Mutating a minibinder against a Faecalibaculum dTTP/UTP pyrophosphatase

The binder covered a surface of the Faecalibaculum dTTP/UTP pyrophosphatase where an exposed β-strand ran beside a helix. Hydrophobic side chains lay between the two, with charged residues around the rim. Every structure described here, and every gain, loss or lack of change in binding, was an estimate from computation rather than a measurement.

Target sequence: MELILASQSPRRKQLLEEQGYKADVHPAEIAETISTTMPLDEALERLALDKARAVQPAFPDRTILAADTVVVYGGEILGKPSDDREACDYLMRLSGETHQVKTGVCILTPELEITFTDTTDVHFRVLEDQEILEYTDSGRALDKAGAYGIQDSGFVDRISGSWSNVVGLPMEKVEEVLDYLCRKGCATAV

Starting binder, 64 residues: DEEEEEEERLEKIVKEMAKHPIVKMFLKSALKNGSKNLRVRIVDKEGEEIILEVDVEELAKILQ

In silico complex, binder last:
């Protein structure tokens, strides 16, 4: 199955391609503002939908996937840190604690508009100051929500939920939807 | 047998709560795997909207 991925994330592209989906990247050029007038899960789904809809006019007959991921700790959204100082602060706060990774997903076709949210609990081991500084000095923290990536940090002790969601897409649910859409498209040819 | 009766009860509840195949699939998976919350929204080509939002832990308590 070939997809339009309305995301610049190389991690999301890689996740899809590892499962055999061909992902053509076409990022949405819209403001990525999470609404504060609705519950967070609904706000994430709305933003993913807005991204998919922004791309749809260029690809009206294609399947489009968009997503938005946040890190939530203590009721606060931890976005991409603005600098290394903020990245260190995030990691010090998450050290030895449990936080949530939430991804809102939209899968858009000519026939269907599907949105859902996946939540994964992530527990960090206790982090030493030196490893935090080494990670943030490497420059790897600034392009990631919560200042870390699960694939390159070694900070995560355990998770409850979807590992791929922490990377960038909840592939378990994404594949279920894509498989359904593929079977539905094939049913009329049988 | 107890496993077959539980499966039939689960299928009946899933059928009553969700008509759309994708929604049924997500709900069944969440109930079996003990997920905490489920939210899914589908809009079809006629503009008909289906929303399922369930506190799976609370639903599991009711099903006891």
């Amino acid at each position: 199955m070939e997809l339009i991925l309305a995301s610049q994330s190389p991690r999301r592209k890689q996740l899809l391609e590892e499962q055999g989906y061909k992902a053509d990247v076409h990022p949405a050029e819209i403001a990525e503002t999470i609404s504060t007038t609705m519950p967070l899960d609904e706000a994430l789904e709305r933003l993913a939908l807005d991204k998919a809809r922004a791309v749809q006019p260029a690809f009206p007959d294609r399947t489009i996937l968009a997503a938005d991921t946040v890190v939530v700790y203590g009721g606060e959204i931890l976005g991409k840190p603005s600098d290394d100082r903020e990245a260190c602060d995030y990691l010090m706060r998450l050290s030895g604690e449990t936080h949530q990774v939430k991804t809102g997903v939209c899968i858009l076709t000519p026939e269907l508009e599907i949105t859902f949210t996946d939540t994964t609990d992530v527990h960090f081991r206790v982090l030493e100051d030196q490893e935090i500084l080494e990670y943030t000095d490497s420059g790897r923290a600034l392009d990631k929500a919560g200042a870390y990536g699960i694939q390159d940090s070694g900070f995560v002790d355990r998770i409850s939920g979807s590992w791929s969601n922490v990377v960038g897409l909840p592939m378990e649910k994404v594949e279920e939807v894509l498989d359904y859409l593929c079977r539905k498209g094939c049913a009329t040819a049988v | 047998d107890e496993e077959e009766e539980e499966e039939e009860r689960l299928e009946k509840i899933v059928k009553e709560m969700a008509k759309h195949p994708i929604v049924k699939m997500f709900l069944k998976s969440a109930l079996k795997n003990g997920s905490k919350n489920l939210r899914v929204r589908i809009v079809d080509k006629e503009g008909e909207e289906i929303i399922l939002e369930v506190d799976v832990e609370e639903l599991a308590k009711i099903l006891q």

The binder's first strand paired with the target's strand, joining backbone to backbone at target E113 and T115, while binder V40 and I42 rested on target F116 and I114. The binder's second helix laid P21, I22, M25 and F26 along the target helix, from K173 to Y180. All mutations below were in the binder, and each step was compared with the parent sequence, the best design up to that point.

Step 1 was F26Y+R41Y. Helix residue F26 had rested against target F116, K173 and V177. Strand residue R41 had formed a salt bridge with target E113 and a backbone hydrogen bond with T115, near the like charge of R53. The pair was predicted to weaken binding greatly, and no reliable complex emerged. Burying a hydroxyl or losing the salt bridge could each have been costly, but the effects were not separated.

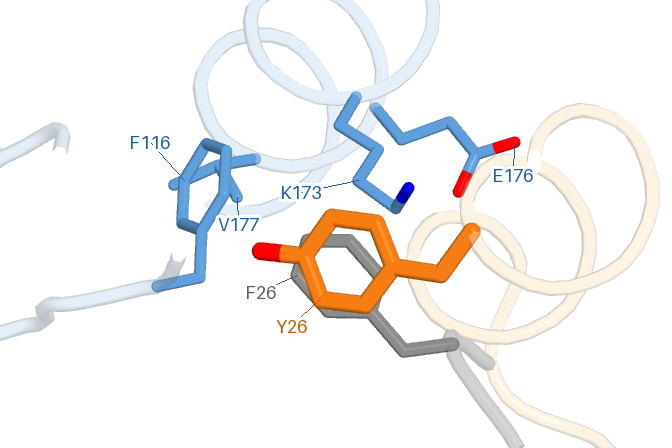
F26Y, overlaid on the parent's pose beside target F116, K173, E176 and V177, with the old side chain gray, the new one orange and target residues blue. Throughout, dashed lines are the polar contacts of just the one model drawn; the text goes by what most predictions agree on, which may be fewer bonds.

Step 2 made V43I in the strand, where valine lay against target E113 and hydrogen-bonded to its backbone. Binding was predicted to weaken. Isoleucine kept the same interactions, so the contacts did not explain the loss.

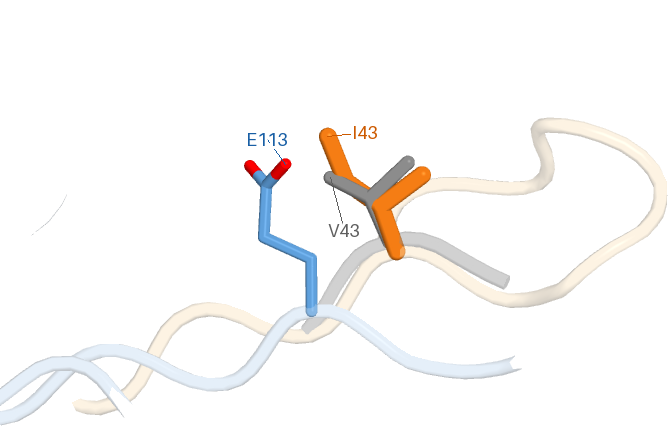
V43I beside target E113.

Step 3 tried R39H. This strand arginine had lain against target E42 and E45, forming a salt bridge with the latter. Predicted binding was essentially unchanged, and the parent sequence stayed. Histidine hydrogen-bonded to E45, suggesting that a smaller polar group could stand in for the ion pair at this acidic rim.

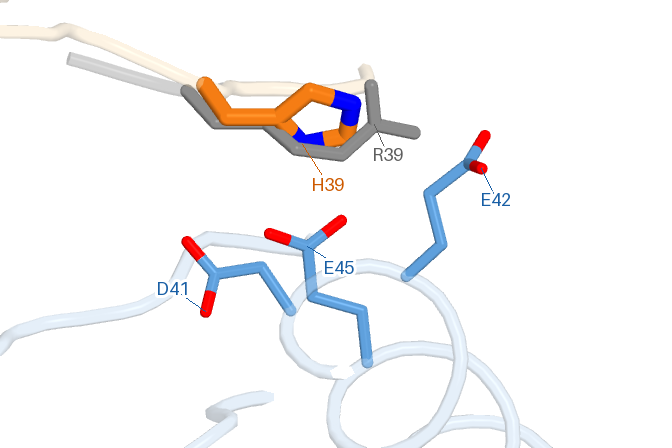
R39H near target D41, E42 and E45.

Step 4 introduced F26L, replacing the ring that touched target F116, K173 and V177. This was predicted to strengthen binding, and the variant became the parent sequence. Leucine retained K173 and V177 but not F116, and binder R41 no longer sat close to target R53. A smaller side chain that was still hydrophobic may have let the helix settle more comfortably.

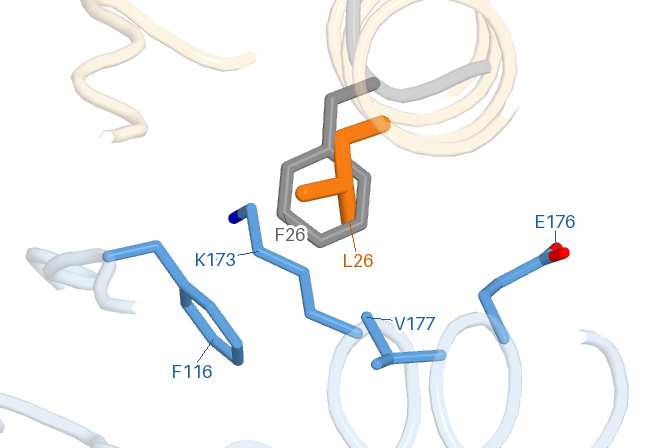
F26L among target F116, K173, E176 and V177.

Step 5 combined R39K+K45R. In the current parent, R39 formed salt bridges with target E42 and E45 and a backbone hydrogen bond with T117. K45, in the loop after the strand, bonded to the backbone of target E111. A large weakening of binding was predicted, with no dependable placement of the binder. Both mutations preserved charge, so charge alone evidently did not suffice, though the cause remained unclear.

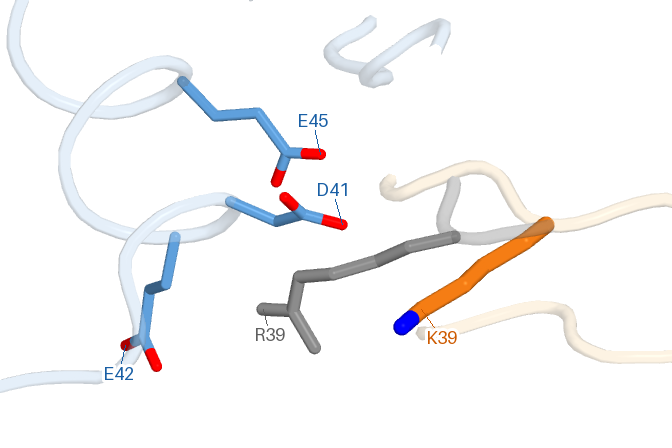
R39K near target D41, E42 and E45.

Step 6 changed consecutive strand residues with R41Q+I42K+V43I. R41 had paired with target E113 and the backbone of T115, I42 had covered I114, and V43 had bonded to E113. The combination was predicted to weaken binding severely and left the pose uncertain. Placing lysine against hydrophobic I114 was a plausible cause, but the variant also gave up a salt bridge and included the already unfavorable V43I.

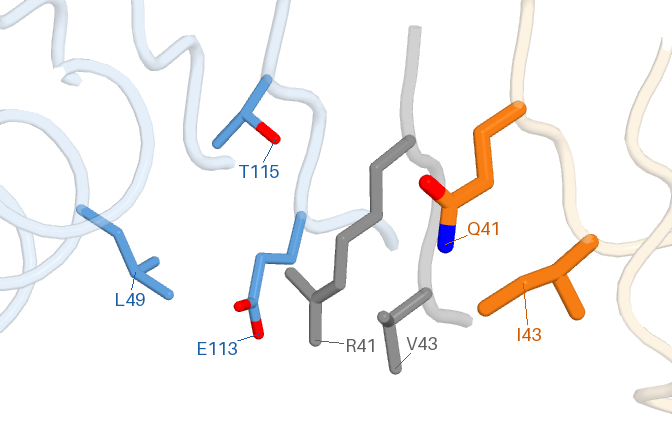
R41Q and V43I, overlaid on the parent's pose near target L49, E113 and T115.

Step 7 was L38G+R39E+V43Y, also in the strand. L38 had only grazed target K173, R39 had engaged E42, E45 and T117, and V43 had lain along E113. Predicted binding fell steeply, and the binder found no convincing position. Glycine could have loosened the strand, glutamate could have been repelled by the acidic rim, and tyrosine could have been too bulky.

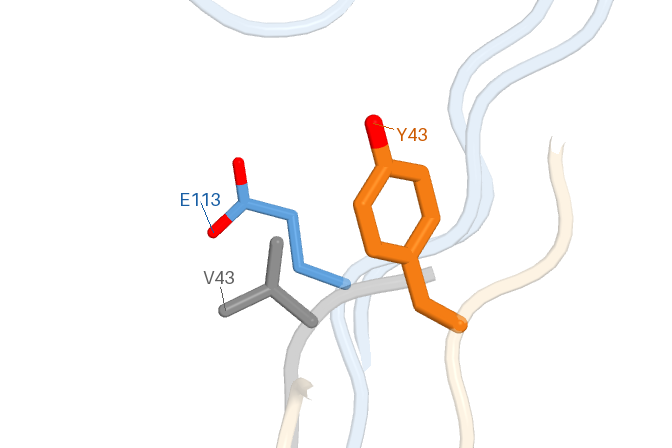
V43Y, overlaid on the parent's pose beside target E113.

Step 8 brought together M25V+I42Y+D44R. Helix residue M25 had leaned on target E176 and Y180, I42 had sat on I114, and D44, at the strand's end, had brushed E111 and L112. This set was predicted to weaken binding greatly, without a trustworthy complex to inspect. Valine has less reach than methionine and suits helices less well, while tyrosine may have crowded I114, but no single mutation could be blamed.

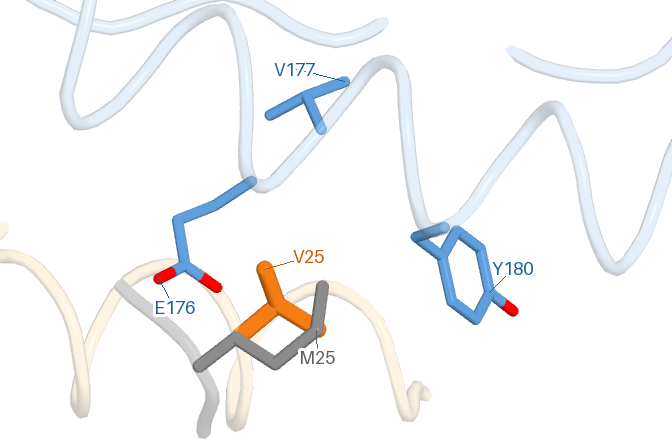
M25V near target E176, V177 and Y180.

Step 9 made V40A, trimming the strand side chain that met target F116. The prediction was weaker binding. Alanine still touched F116, and binder N33 picked up target E172. A methyl group probably covered the aromatic ring less fully than valine, and alanine is also a poorer strand former.

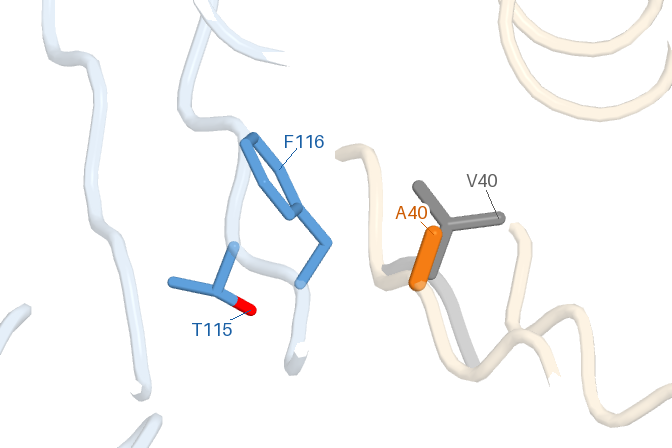
V40A beside target T115 and F116.

Step 10 tested V40H+V43L, at the valines facing target F116 and E113. Together they were predicted to weaken binding sharply, and no pose could be assigned with confidence. Histidine put a polar ring at a hydrophobic contact, and both mutations removed β-branching, which may have undermined the paired strand.

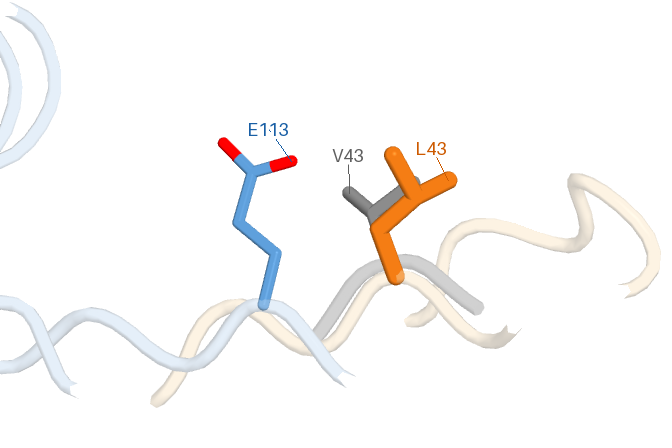
V43L beside target E113.

Step 11 was S29Q+N33L+R39S. Helix residues S29 and N33 had made no consistent contact with the target, whereas R39 had engaged E42, E45 and T117. The variant was predicted to strengthen binding and replaced the parent sequence. Q29 lay against target E172, K173 and E176 and hydrogen-bonded to E176, while L33 reached G161 and E172. S39 hydrogen-bonded to E45 and kept the backbone link to T117. Binder H20 and I22 also gained contacts with target Y180 and V177, although V40 lost F116. Extending the helix's footprint was a likely benefit, but the credit belonged to the mutations as a group.

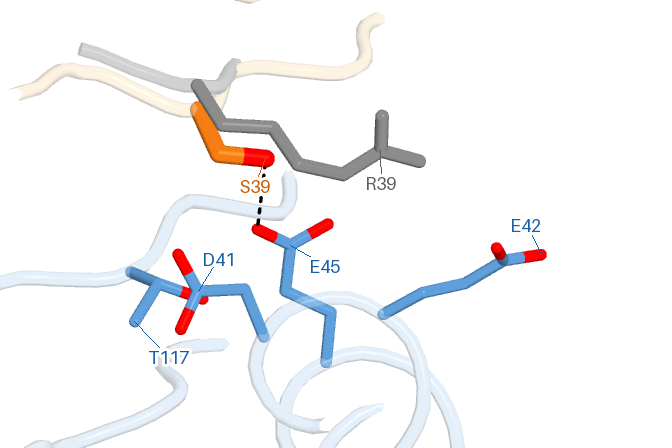
R39S near target D41, E42, E45 and T117.

Step 12 paired L33Y+I42M. L33 had touched target G161 and E172, and I42 had covered I114. Binding was predicted to weaken substantially. Y33 kept E172 but lost G161, M42 spread across L112 and I114, and binder V40 now touched I114 too. Tyrosine may have fitted poorly against the target loop, or flexible methionine may have supported the strand less well than isoleucine.

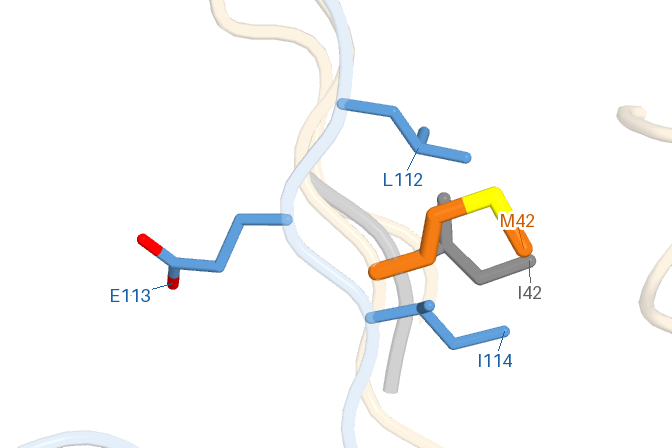
I42M near target L112, E113 and I114.

Step 13 applied A30S+K45A. Helix residue A30 had made only glancing contact with target K173. K45 now lay against target E111, with a salt bridge as well as the backbone bond. The pair was predicted to strengthen binding and was carried forward as the parent sequence. S30 hydrogen-bonded to K173, A45 kept the backbone bond, and binder V40 regained F116. The new hydrogen bond may have helped, though it was not tested alone. The gain came despite the lost salt bridge, lost helix contacts with target V177 and Y180, and like charges approaching: binder R41 near target R53, and binder E53 near target D41.

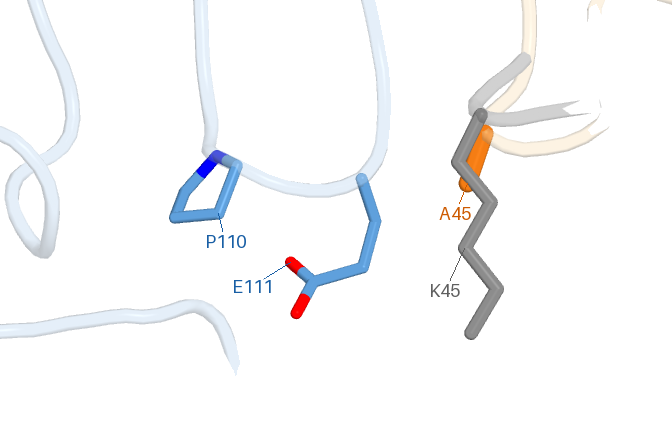
K45A beside target P110 and E111.

Step 14 was N37E+V43I. N37, early in the strand, had no lasting target contact, and V43 bonded to the backbone of target E113. These mutations were predicted to weaken binding. E37 formed a salt bridge with target K102 but approached acidic D41. I43 added side-chain contact with E113, while binder R41 lost its salt bridge there and moved away from R53. The result echoed step 2, though the new charge may also have contributed.

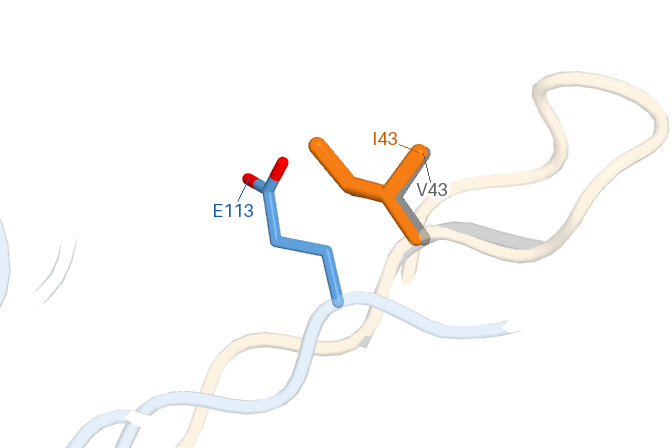
V43I, from N37E+V43I, beside target E113.

Step 15 tried K36S+V43I. Loop residue K36 had made no persistent contact, and V43 held its backbone bond to target E113. Here too, weaker binding was predicted. S36 skimmed target Q100, T119 and D121, and I43 again leaned on E113. Several other contacts shifted, with binder M25 losing target E176 and L33 losing S162, while L26 regained V177. V43I was the likeliest cause, given its effect alone.

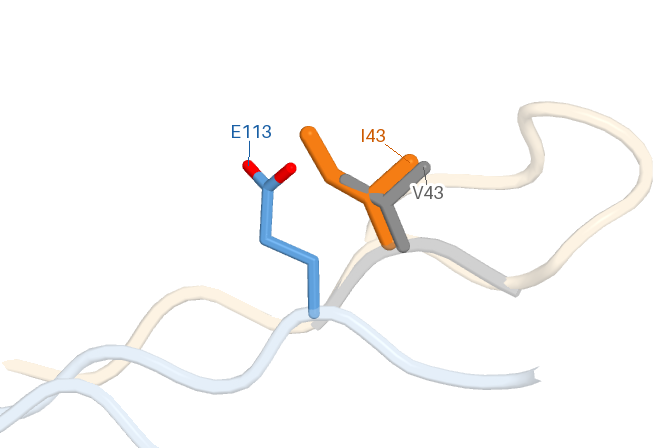
V43I, from K36S+V43I, beside target E113.

The best design overall came from step 13 and carried F26L+S29Q+A30S+N33L+R39S+K45A. It was predicted to bind far more strongly than the starting binder, with a confidently modelled interface.

Final sequence: DEEEEEEERLEKIVKEMAKHPIVKMLLKQSLKLGSKNLSVRIVDAEGEEIILEVDVEELAKILQ

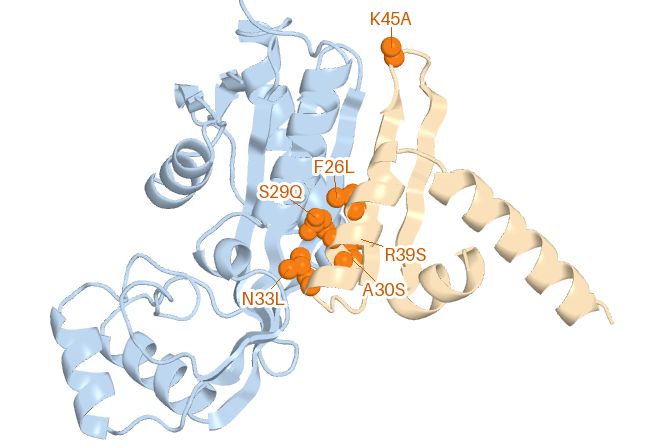
The final complex, with the target pale blue, the binder pale orange and side chains that differ from the start shown as orange spheres.

The predictions favored a binder strand whose backbone paired along target E111 to T117, with β-branched hydrophobic side chains: V40 against target F116, I42 against I114, and V43 beside E113. Binder R41 retained its salt bridge to E113. Long positive side chains were dispensable at binder positions 39 and 45, where serine and alanine preserved the backbone bonds.

On the binder helix, the predictions favored leucine over phenylalanine at 26, with P21, I22 and M25 covering target Y180. The best design added polar Q29 and S30 to hydrogen-bond with target E176 and K173, and L33 to reach the G161 loop. The changes to avoid were shrinking V40 to alanine and enlarging V43 to isoleucine. Replacing I42, or placing tyrosine at 26, 33, 41 or 43, also accompanied large predicted losses, although only in combination with other mutations.